Designing a minibinder for a DUF2092 protein

How can a small protein grip a surface where oily side chains lie among charges and exposed backbone groups? It must cover the former while finding polar partners for the latter. The target posing this problem is a DUF2092 domain-containing protein from Methylococcaceae.

Target sequence: MKPAPTVESNAVEPPTIEPKAMDVLQKMSSYLRTLKAFKVSFKLFKDEVLLSGQKVMIDGTSELTVQQPDRFHFSTKIDEAHRDQQFFYDGKTFTVYGNTNKFYASVAAPATIPELLDAASERYNITMPFADLFIWGTDKADPTAIKSAIYIGPTQINNVTCDHYAFQNEDVDWQLWIQQGDTPLPRRLVITTKEEEGQPQYVSVMDWNLSPKINKQIFSFVPPKDAHKINLVANEVESDNMK

Starting binder: MAYKKEKKADKVEIEEEEDGTLTLTFYNKDGEVIAIIKINKDNLKKGLGLNPDMSNDEVKEFVKKHIDAFEDFF

Computed backbone of the complex, before any changes:
Amino acid sequence: MKPAPTVESNAVEPPTIEPKAMDVLQKMSSYLRTLKAFKVSFKLFKDEVLLSGQKVMIDGTSELTVQQPDRFHFSTKIDEAHRDQQFFYDGKTFTVYGNTNKFYASVAAPATIPELLDAASERYNITMPFADLFIWGTDKADPTAIKSAIYIGPTQINNVTCDHYAFQNEDVDWQLWIQQGDTPLPRRLVITTKEEEGQPQYVSVMDWNLSPKINKQIFSFVPPKDAHKINLVANEVESDNMK
Amino acid sequence: MAYKKEKKADKVEIEEEEDGTLTLTFYNKDGEVIAIIKINKDNLKKGLGLNPDMSNDEVKEFVKKHIDAFEDFF
């Protein structure tokens, strides 16, 4: 029998939104909001696309220390991308400091971490990749942006049993590994930027300390003597999605 | 997803204010503004390790060739 396939207009599959995959985002974010303090160490693997089209992977590290609801310190170092920066938030002031050239900028900040992360993105176009840890499950998240959400299955991340989920948004696909059981911590995140040539990936592997020793001074920036102040100017359009 | 996909500056425009402050406007490859920075000229020279006697035109040309120096801020 000859298979004479007819080309149907089936180029667009209906999106699959599995409740389990959407529920895990809520469970993760709800659990993280119960933590008064924590530290996360990140191992980063980031694709760069050369002019030839070849993808090369560079690696880096980040560290996040949080005291909820209104304090964090975040540092990122990616030597091959010449990125060596710190962010300070103490519930009143948000500071970006570049270790390489010693420039810093400080701005007045909202009173909570989710509000600060939203304001930094909207006002100054400053993206912190850990932002989804705080924004999901709040009114700052847009669940309709997720076009596909599926459960892949169980696996091990550094001997921790995790559930693997995959999501598609309009411009990115992303994957999340969530620790099984009563402590649904994210252990790995992969973001694929589909609209860029080579579809580069950003990979983050997370190691958690839920009982960190915290010196509260780490959340405030005191300019070193060799630091040079700059001023960030807010982008002209502000979006306010609070009532 | 809060992660933004594009952070690369392709172009910088530099305007000098009446008080000598420089306004640097950074654009991506699509022509969108991604950051605006105001900086004192002396601070700029110090942070970039430039000769304090460098002329304003030389400073502006240096900044145009070294956009990467500001990437920590967007």
């Amino acid at each position: 029998m000859k298979p004479a396939p007819t080309v149907e207009s089936n180029a667009v599959e209906p999106p699959t939104i599995e409740p389990k995959a959407m529920d895990v985002l809520q469970k993760m974010s709800s659990y993280l909001r119960t933590l008064k303090a924590f530290k996360v160490s990140f191992k980063l693997f980031k694709d760069e696309v050369l002019l030839s089209g070849q993808k090369v992977m560079i690696d880096g590290t980040s560290e996040l220390t949080v005291q909820q609801p209104d304090r964090f310190h975040f540092s990122t170092k990616i030597d091959e991308a010449h990125r060596d920066q710190q962010f300070f938030y103490d519930g009143k002031t948000f500071t970006v400091y570049g270790n390489t050239n010693k420039f810093y900028a400080s701005v007045a900040a909202p009173a909570t971490i989710p509000e600060l992360l939203d304001a930094a993105s909207e006002r100054y176009n400053i993206t912190m990749p850990f932002a989804d840890l705080f924004i999901w499950g709040t009114d700052k998240a847009d669940p309709t942006a997720i076009k596909s959400a599926i459960y892949i299955g169980p696996t091990q991340i550094n001997n921790v049993t995790c559930d693997h989920y995959a999501f598609q948004n309009e411009d990115v696909d992303w994957q999340l590994w969530i620790q099984q059981g009563d402590t649904p911590l994210p252990r790995r995140l992969v973001i694929t930027t589909k609209e860029e040539e080579g579809q580069p990936q950003y990979v983050s592997v997370m190691d958690w300390n839920l009982s960190p020793k915290i010196n509260k001074q780490i959340f405030s920036f005191v300019p070193p003597k060799d630091a040079h102040k700059i001023n960030l100017v807010a982008n002209e359009v502000e979006s306010d999605n609070m009532k | 997803m809060a992660y933004k996909k594009e952070k690369k500056a392709d172009k910088v425009e530099i305007e000098e204010e009446e008080d000598g402050t420089l306004t640097l406007t950074f654009y991506n490859k699509d022509g969108e503004v991604i950051a605006i920075i105001k900086i004192n000229k002396d601070n700029l020279k110090k942070g970039l390790g430039l000769n304090p006697d460098m002329s304003n035109d030389e400073v502006k040309e240096f900044v145009k060739k070294h956009i990467d120096a500001f990437e920590d801020f967007f």

All structures and binding outcomes here are computed predictions, not measurements. Mutations are always in the binder, and each mutant is compared with the parent, the best design so far, which changes only where stated.

1. Problem: Binder loop residue Lys4 rests against target Thr127, and Phe73, in the tail, sits among target Val96, Phe103, Tyr104, Ala105, Ile230 and Leu232. What does K4E+F73L do? Solution: Predicted affinity is about unchanged. Glu4 grazes target Pro129, and Leu73 retains only target Phe103 and Ile230. New hydrogen bonds from binder Asp72 to target Thr100 may offset the lost packing.

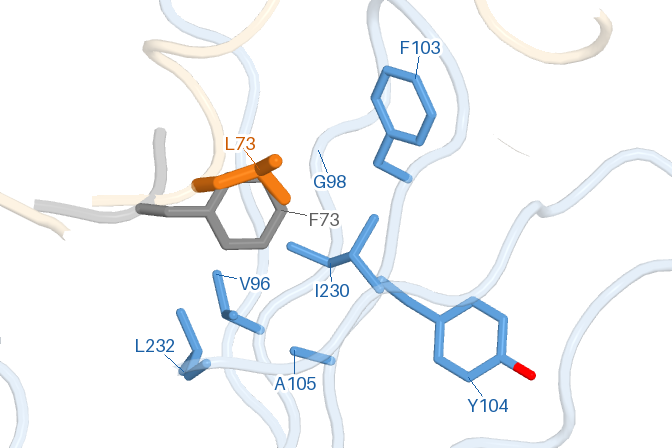
F73L is shown with the old side chain gray, the new one orange, and target residues, including Phe103 and Ile230, blue. Throughout, dashed lines are the polar contacts of just the one model drawn; the text follows the consensus of the predictions, so the two can differ.

2. Problem: Lys38, on the binder's third strand, pairs backbones with target Asn231 and touches target Val233, while the backbone of tail residue Glu71 hydrogen-bonds to target Arg83. How does K38Y+E71S fare? Solution: Predicted affinity is far lower. Both new residues make only glancing contact, the binder shifts, and its Ile36 parts from target Val233. Disrupted strand pairing is a plausible cause, though neither mutation is tested alone.

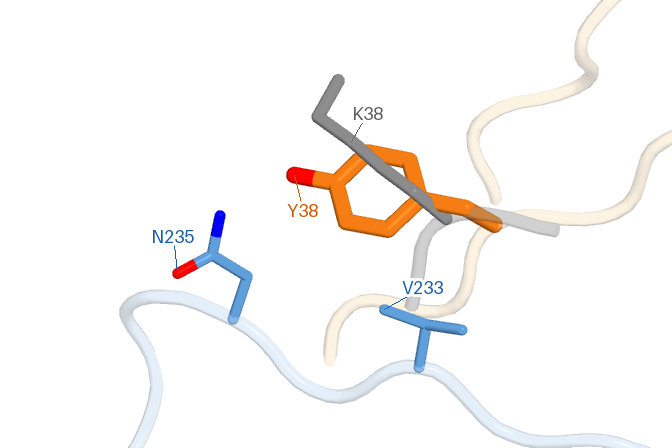
K38Y appears near target Val233 and Asn235, with the old binder overlaid on the new pose.

3. Problem: Binder tail residue Asp72 forms a salt bridge with target Arg83, lies against target Gln85 and Gly98, and hydrogen-bonds through its backbone to that glutamine. What follows from D72Y? Solution: It is predicted to diminish binding. Tyr72 trades those contacts for a backbone hydrogen bond to target Asn101. The ring probably fits poorly where the small carboxylate sat.

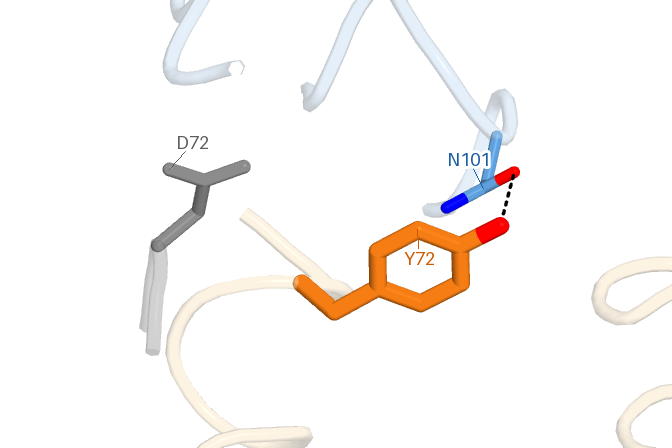
D72Y appears near target Asn101, with the old binder overlaid on the new pose.

4. Problem: In the binder's tail, Phe70 leans on target Phe103 and Asp72 pairs with target Arg83. What happens with F70L+D72N? Solution: Predicted affinity is much lower. The binder cannot be placed reliably, so contacts offer no explanation. Losing the ring, the charge or both could be responsible.

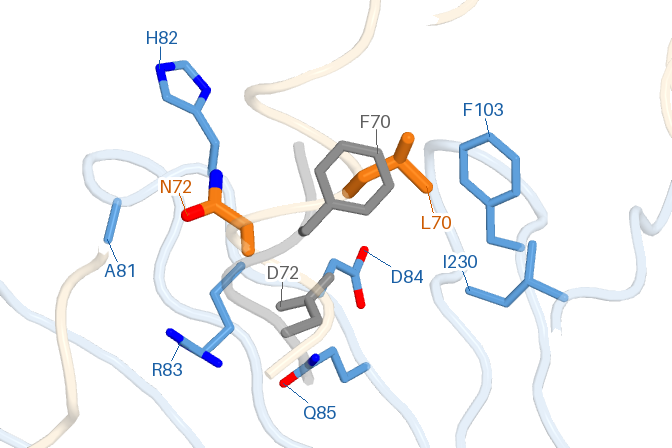
F70L+D72N is shown with target residues including Arg83, Gln85 and Phe103.

5. Problem: D72K reverses the binder charge that faces target Arg83. What is the effect? Solution: The mutation is predicted to diminish binding sharply. Lys72 lies along target Ala81, His82 and Arg83, hydrogen-bonding to the alanine's backbone, but the salt bridge is gone. A positive charge beside arginine is probably unfavorable.

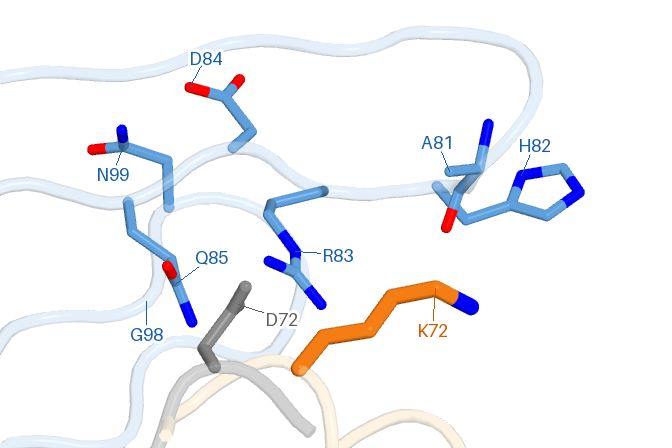
D72K is shown with target residues including Ala81, His82 and Arg83.

6. Problem: Ile36, on the binder's third strand, meets target Val233 through both backbone pairing and packing. Does I36L matter? Solution: Predicted affinity is lower. Leu36 keeps the same contacts, so they do not explain the drop. Isoleucine branches close to the backbone, a shape that generally favors strands and may help here.

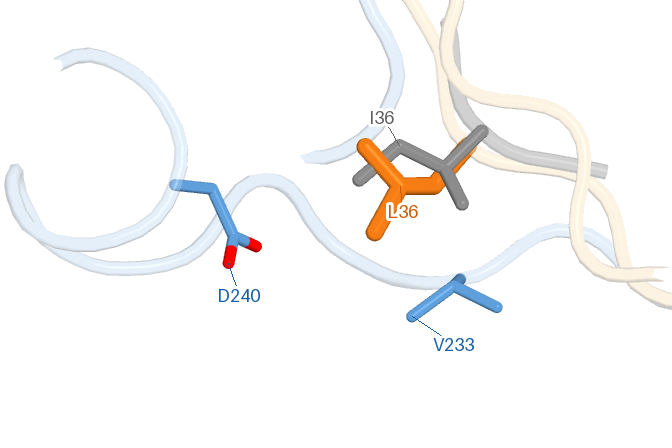
I36L is shown with target Val233 and Asp240.

7. Problem: D72E lengthens the binder acid that pairs with target Arg83. How does it compare? Solution: The mutant has lower predicted affinity. Glu72 hydrogen-bonds to target Thr100 and the backbone of target Asp84, yet loses the salt bridge. Reach appears to matter as well as charge.

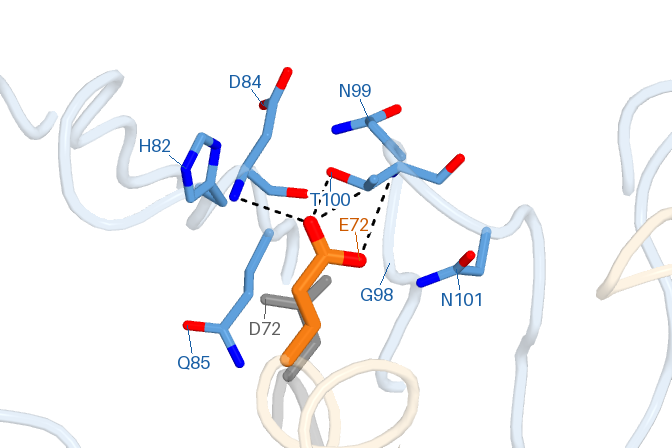
D72E is shown with target residues including Asp84, Gln85 and Thr100.

8. Problem: Binder Asp72 engages target Arg83, while neighboring Phe73 covers the hydrophobic patch around target Phe103. What does D72Q+F73M do? Solution: Predicted affinity is far lower. Gln72 hydrogen-bonds to target His82 and Thr100 but cannot form a salt bridge, and Met73 reaches only target Phe103, Tyr104 and Ile230. Since leucine seemed tolerable at position 73, suspicion falls more on D72Q, without proof.

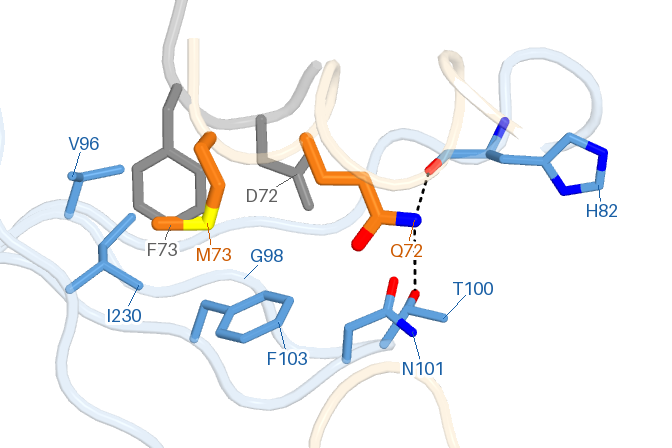
D72Q+F73M is shown with target residues including His82, Thr100, Phe103 and Ile230.

9. Problem: D72W puts a large ring where binder Asp72 meets target Arg83, Gln85 and Gly98. What results? Solution: The change is predicted to diminish binding. Trp72 spreads over target Val96, Tyr97, Gly98, Phe103 and Ile230, while binder Phe70 loses target Phe103 and binder Phe73 loses target Val96. The ring seems to compete with its neighbors while sacrificing the salt bridge.

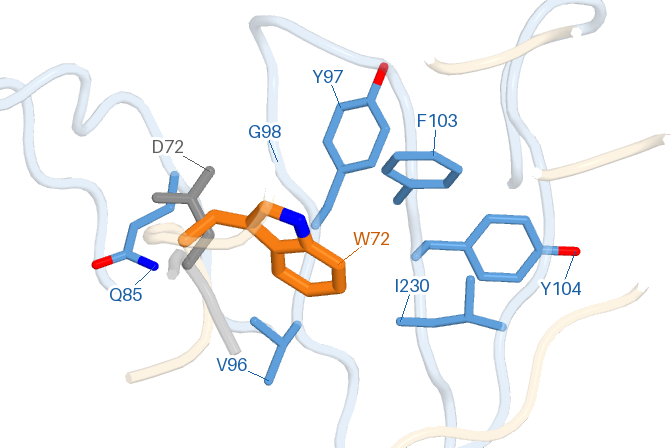
D72W is shown with target residues including Val96, Tyr97 and Phe103.

10. Problem: Ile39, on the binder's third strand, contacts target Phe103 and Ile230. How does I39A fare? Solution: Predicted affinity is higher, and this mutant becomes the parent. Ala39 still touches target Ile230, while binder Leu44 now reaches target Phe103. Binder Gly47 and Asp72 gain hydrogen bonds to target Asn101 and Thr100, respectively, although Asp72 no longer bridges to target Arg83. The smaller side chain may let the binder's first helix settle closer.

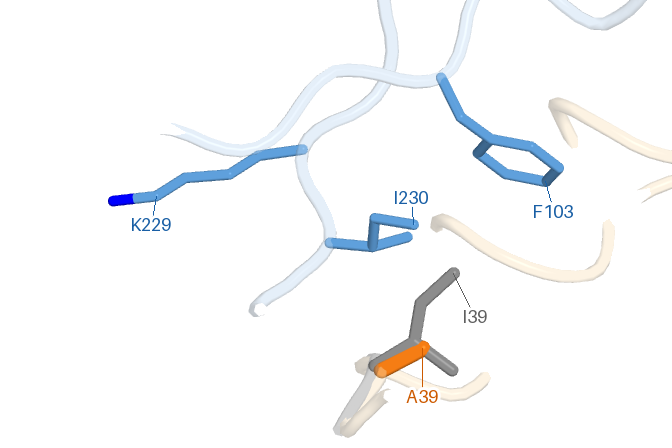
I39A is shown with target Phe103, Lys229 and Ile230.

11. Problem: Lys46, in the binder's first helix, lies against target His228. What does K46Y do? Solution: It is predicted to diminish binding greatly. Tyr46 still touches the histidine, and binder Asp72 loses its hydrogen bond to target Thr100. These modest changes do not readily explain so large a drop.

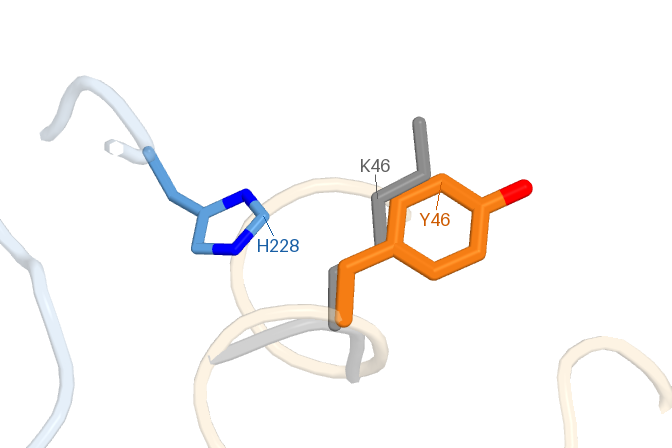
K46Y is shown with target His228.

12. Problem: Binder Ile36 pairs with target Val233, and binder Asp72 now nestles among target Asp84, Gln85, Gly98 and Thr100. What about I36Y+D72Q? Solution: Predicted affinity is much lower. Tyr36 preserves the strand contacts, but Gln72 holds only target Gln85. The lost polar contacts may contribute, as may the loss of isoleucine's shape.

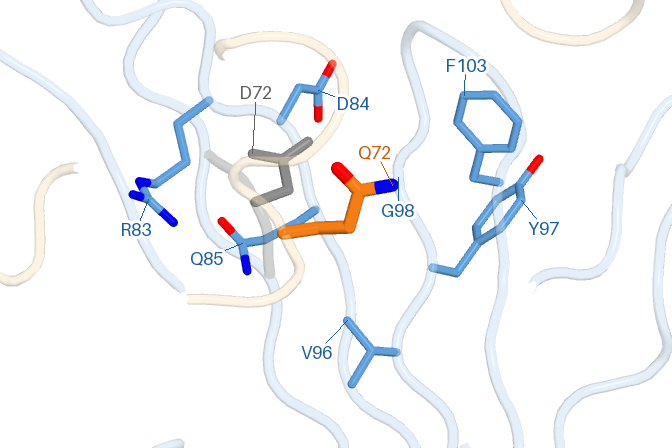
D72Q is shown with target residues including Asp84, Gln85 and Gly98.

13. Problem: In the binder's loops, Lys8 forms a salt bridge with target Glu48, and Ala69 brushes target Asn101. How does K8R+A69P compare? Solution: The pair is predicted to diminish binding. Arg8 keeps the bridge and Pro69 makes no lasting contact. The binder shifts, breaking salt bridges from its Lys5 and Glu6 to target Glu195 and Lys46, respectively. Proline may constrain the tail awkwardly, but its effect is not isolated.

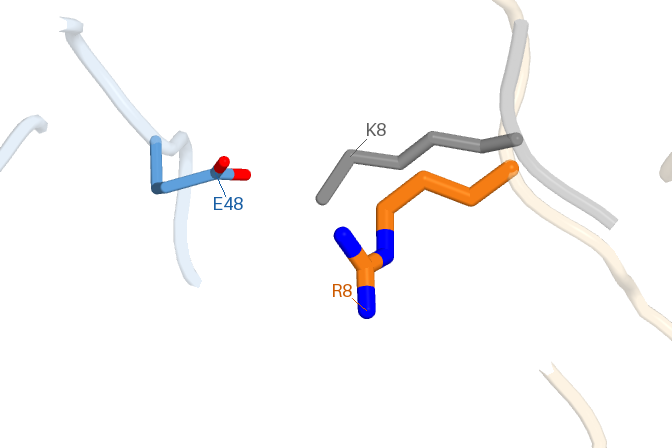
K8R is shown with target Glu48.

14. Problem: Ile34, on the binder's third strand, skims target Tyr124 and Asn125. What follows from I34V? Solution: Predicted affinity stays about level. Val34 makes the same faint contacts, suggesting that the missing methyl group contributes little.

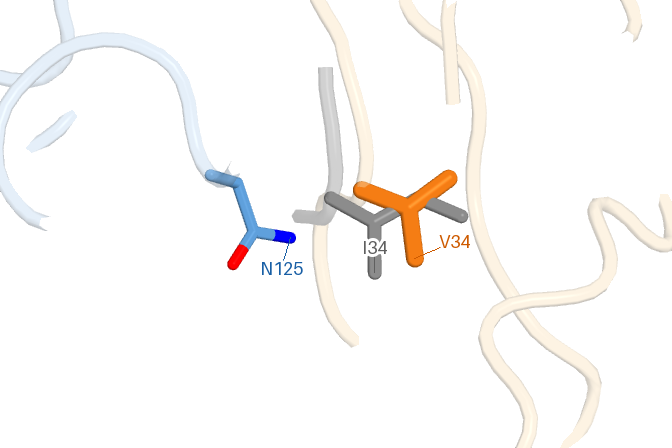
I34V is shown with target Asn125.

15. Problem: Binder Lys38 pairs backbones with target Asn231, and Leu48, in the binder's first helix, touches target Phe103. What does K38M+L48I do? Solution: Predicted affinity is far lower. Both contacts survive and Met38 adds packing against target Val233, but the binder shifts and its Glu6 loses the salt bridge to target Lys46. Local contacts do not explain the result, and neither mutation can be singled out.

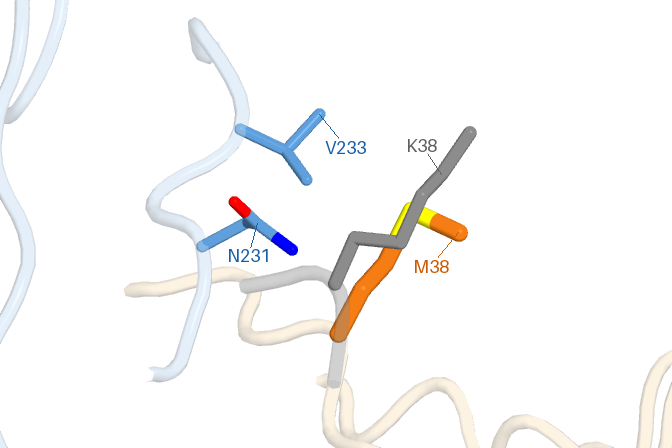
K38M is shown with target Asn231 and Val233.

16. Problem: In the binder's loops, Lys5 forms a salt bridge with target Glu195, and Val33 grazes target Asn125 and Asn235. How does K5G+V33L fare? Solution: It is predicted to boost binding and becomes the parent. Gly5 gives up the bridge, but Leu33 settles against target Asn235, binder Met1 reaches target Ile191, and binder Lys4 engages target Asp171 and Thr193. Glycine's flexibility, leucine's reach or both may be responsible.

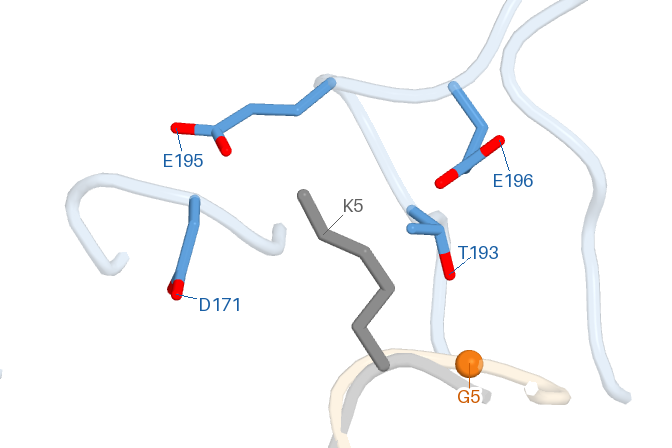
K5G is shown with target Asp171, Thr193, Glu195 and Glu196.

The best design carries K5G+V33L+I39A. Its predicted affinity is far higher than that of the starting binder, and its interface is modelled with confidence.

Final sequence: MAYKGEKKADKVEIEEEEDGTLTLTFYNKDGELIAIIKANKDNLKKGLGLNPDMSNDEVKEFVKKHIDAFEDFF

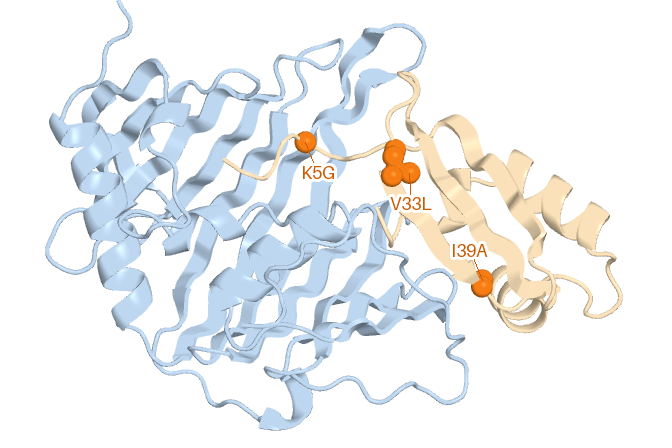
The final complex shows the target in pale blue, the binder in pale orange, and the K5G+V33L+I39A positions as orange spheres.

The predictions favor a binder that grips this target in three regions. At its amino terminus, hydrophobic Met1 and Tyr3 cover target Trp174, Ile191 and Pro129, while binder Lys4, Glu6 and Lys8 meet opposite charges. In the middle, binder Ile36 and Lys38 pair backbones with target Val233 and Asn231, and a small residue at position 39 appears to let Leu44 join Leu48 on target Phe103. In the tail, aromatic Phe70 and Phe73 cover that same patch, with a short acid at position 72 hydrogen-bonding beside it. Glycine at 5 and leucine at 33 are favored as a pair.

The predictions discourage replacing binder Asp72, putting leucine at 36 or putting tyrosine at 46. Changes at binder Lys38 also fare badly, though they are tested only alongside other mutations. Position 34 tolerates valine, and position 73 may tolerate leucine. Extra bulk is no guarantee of higher predicted affinity here, and a side chain is best judged by what it allows its neighbors to do as well as by what it touches.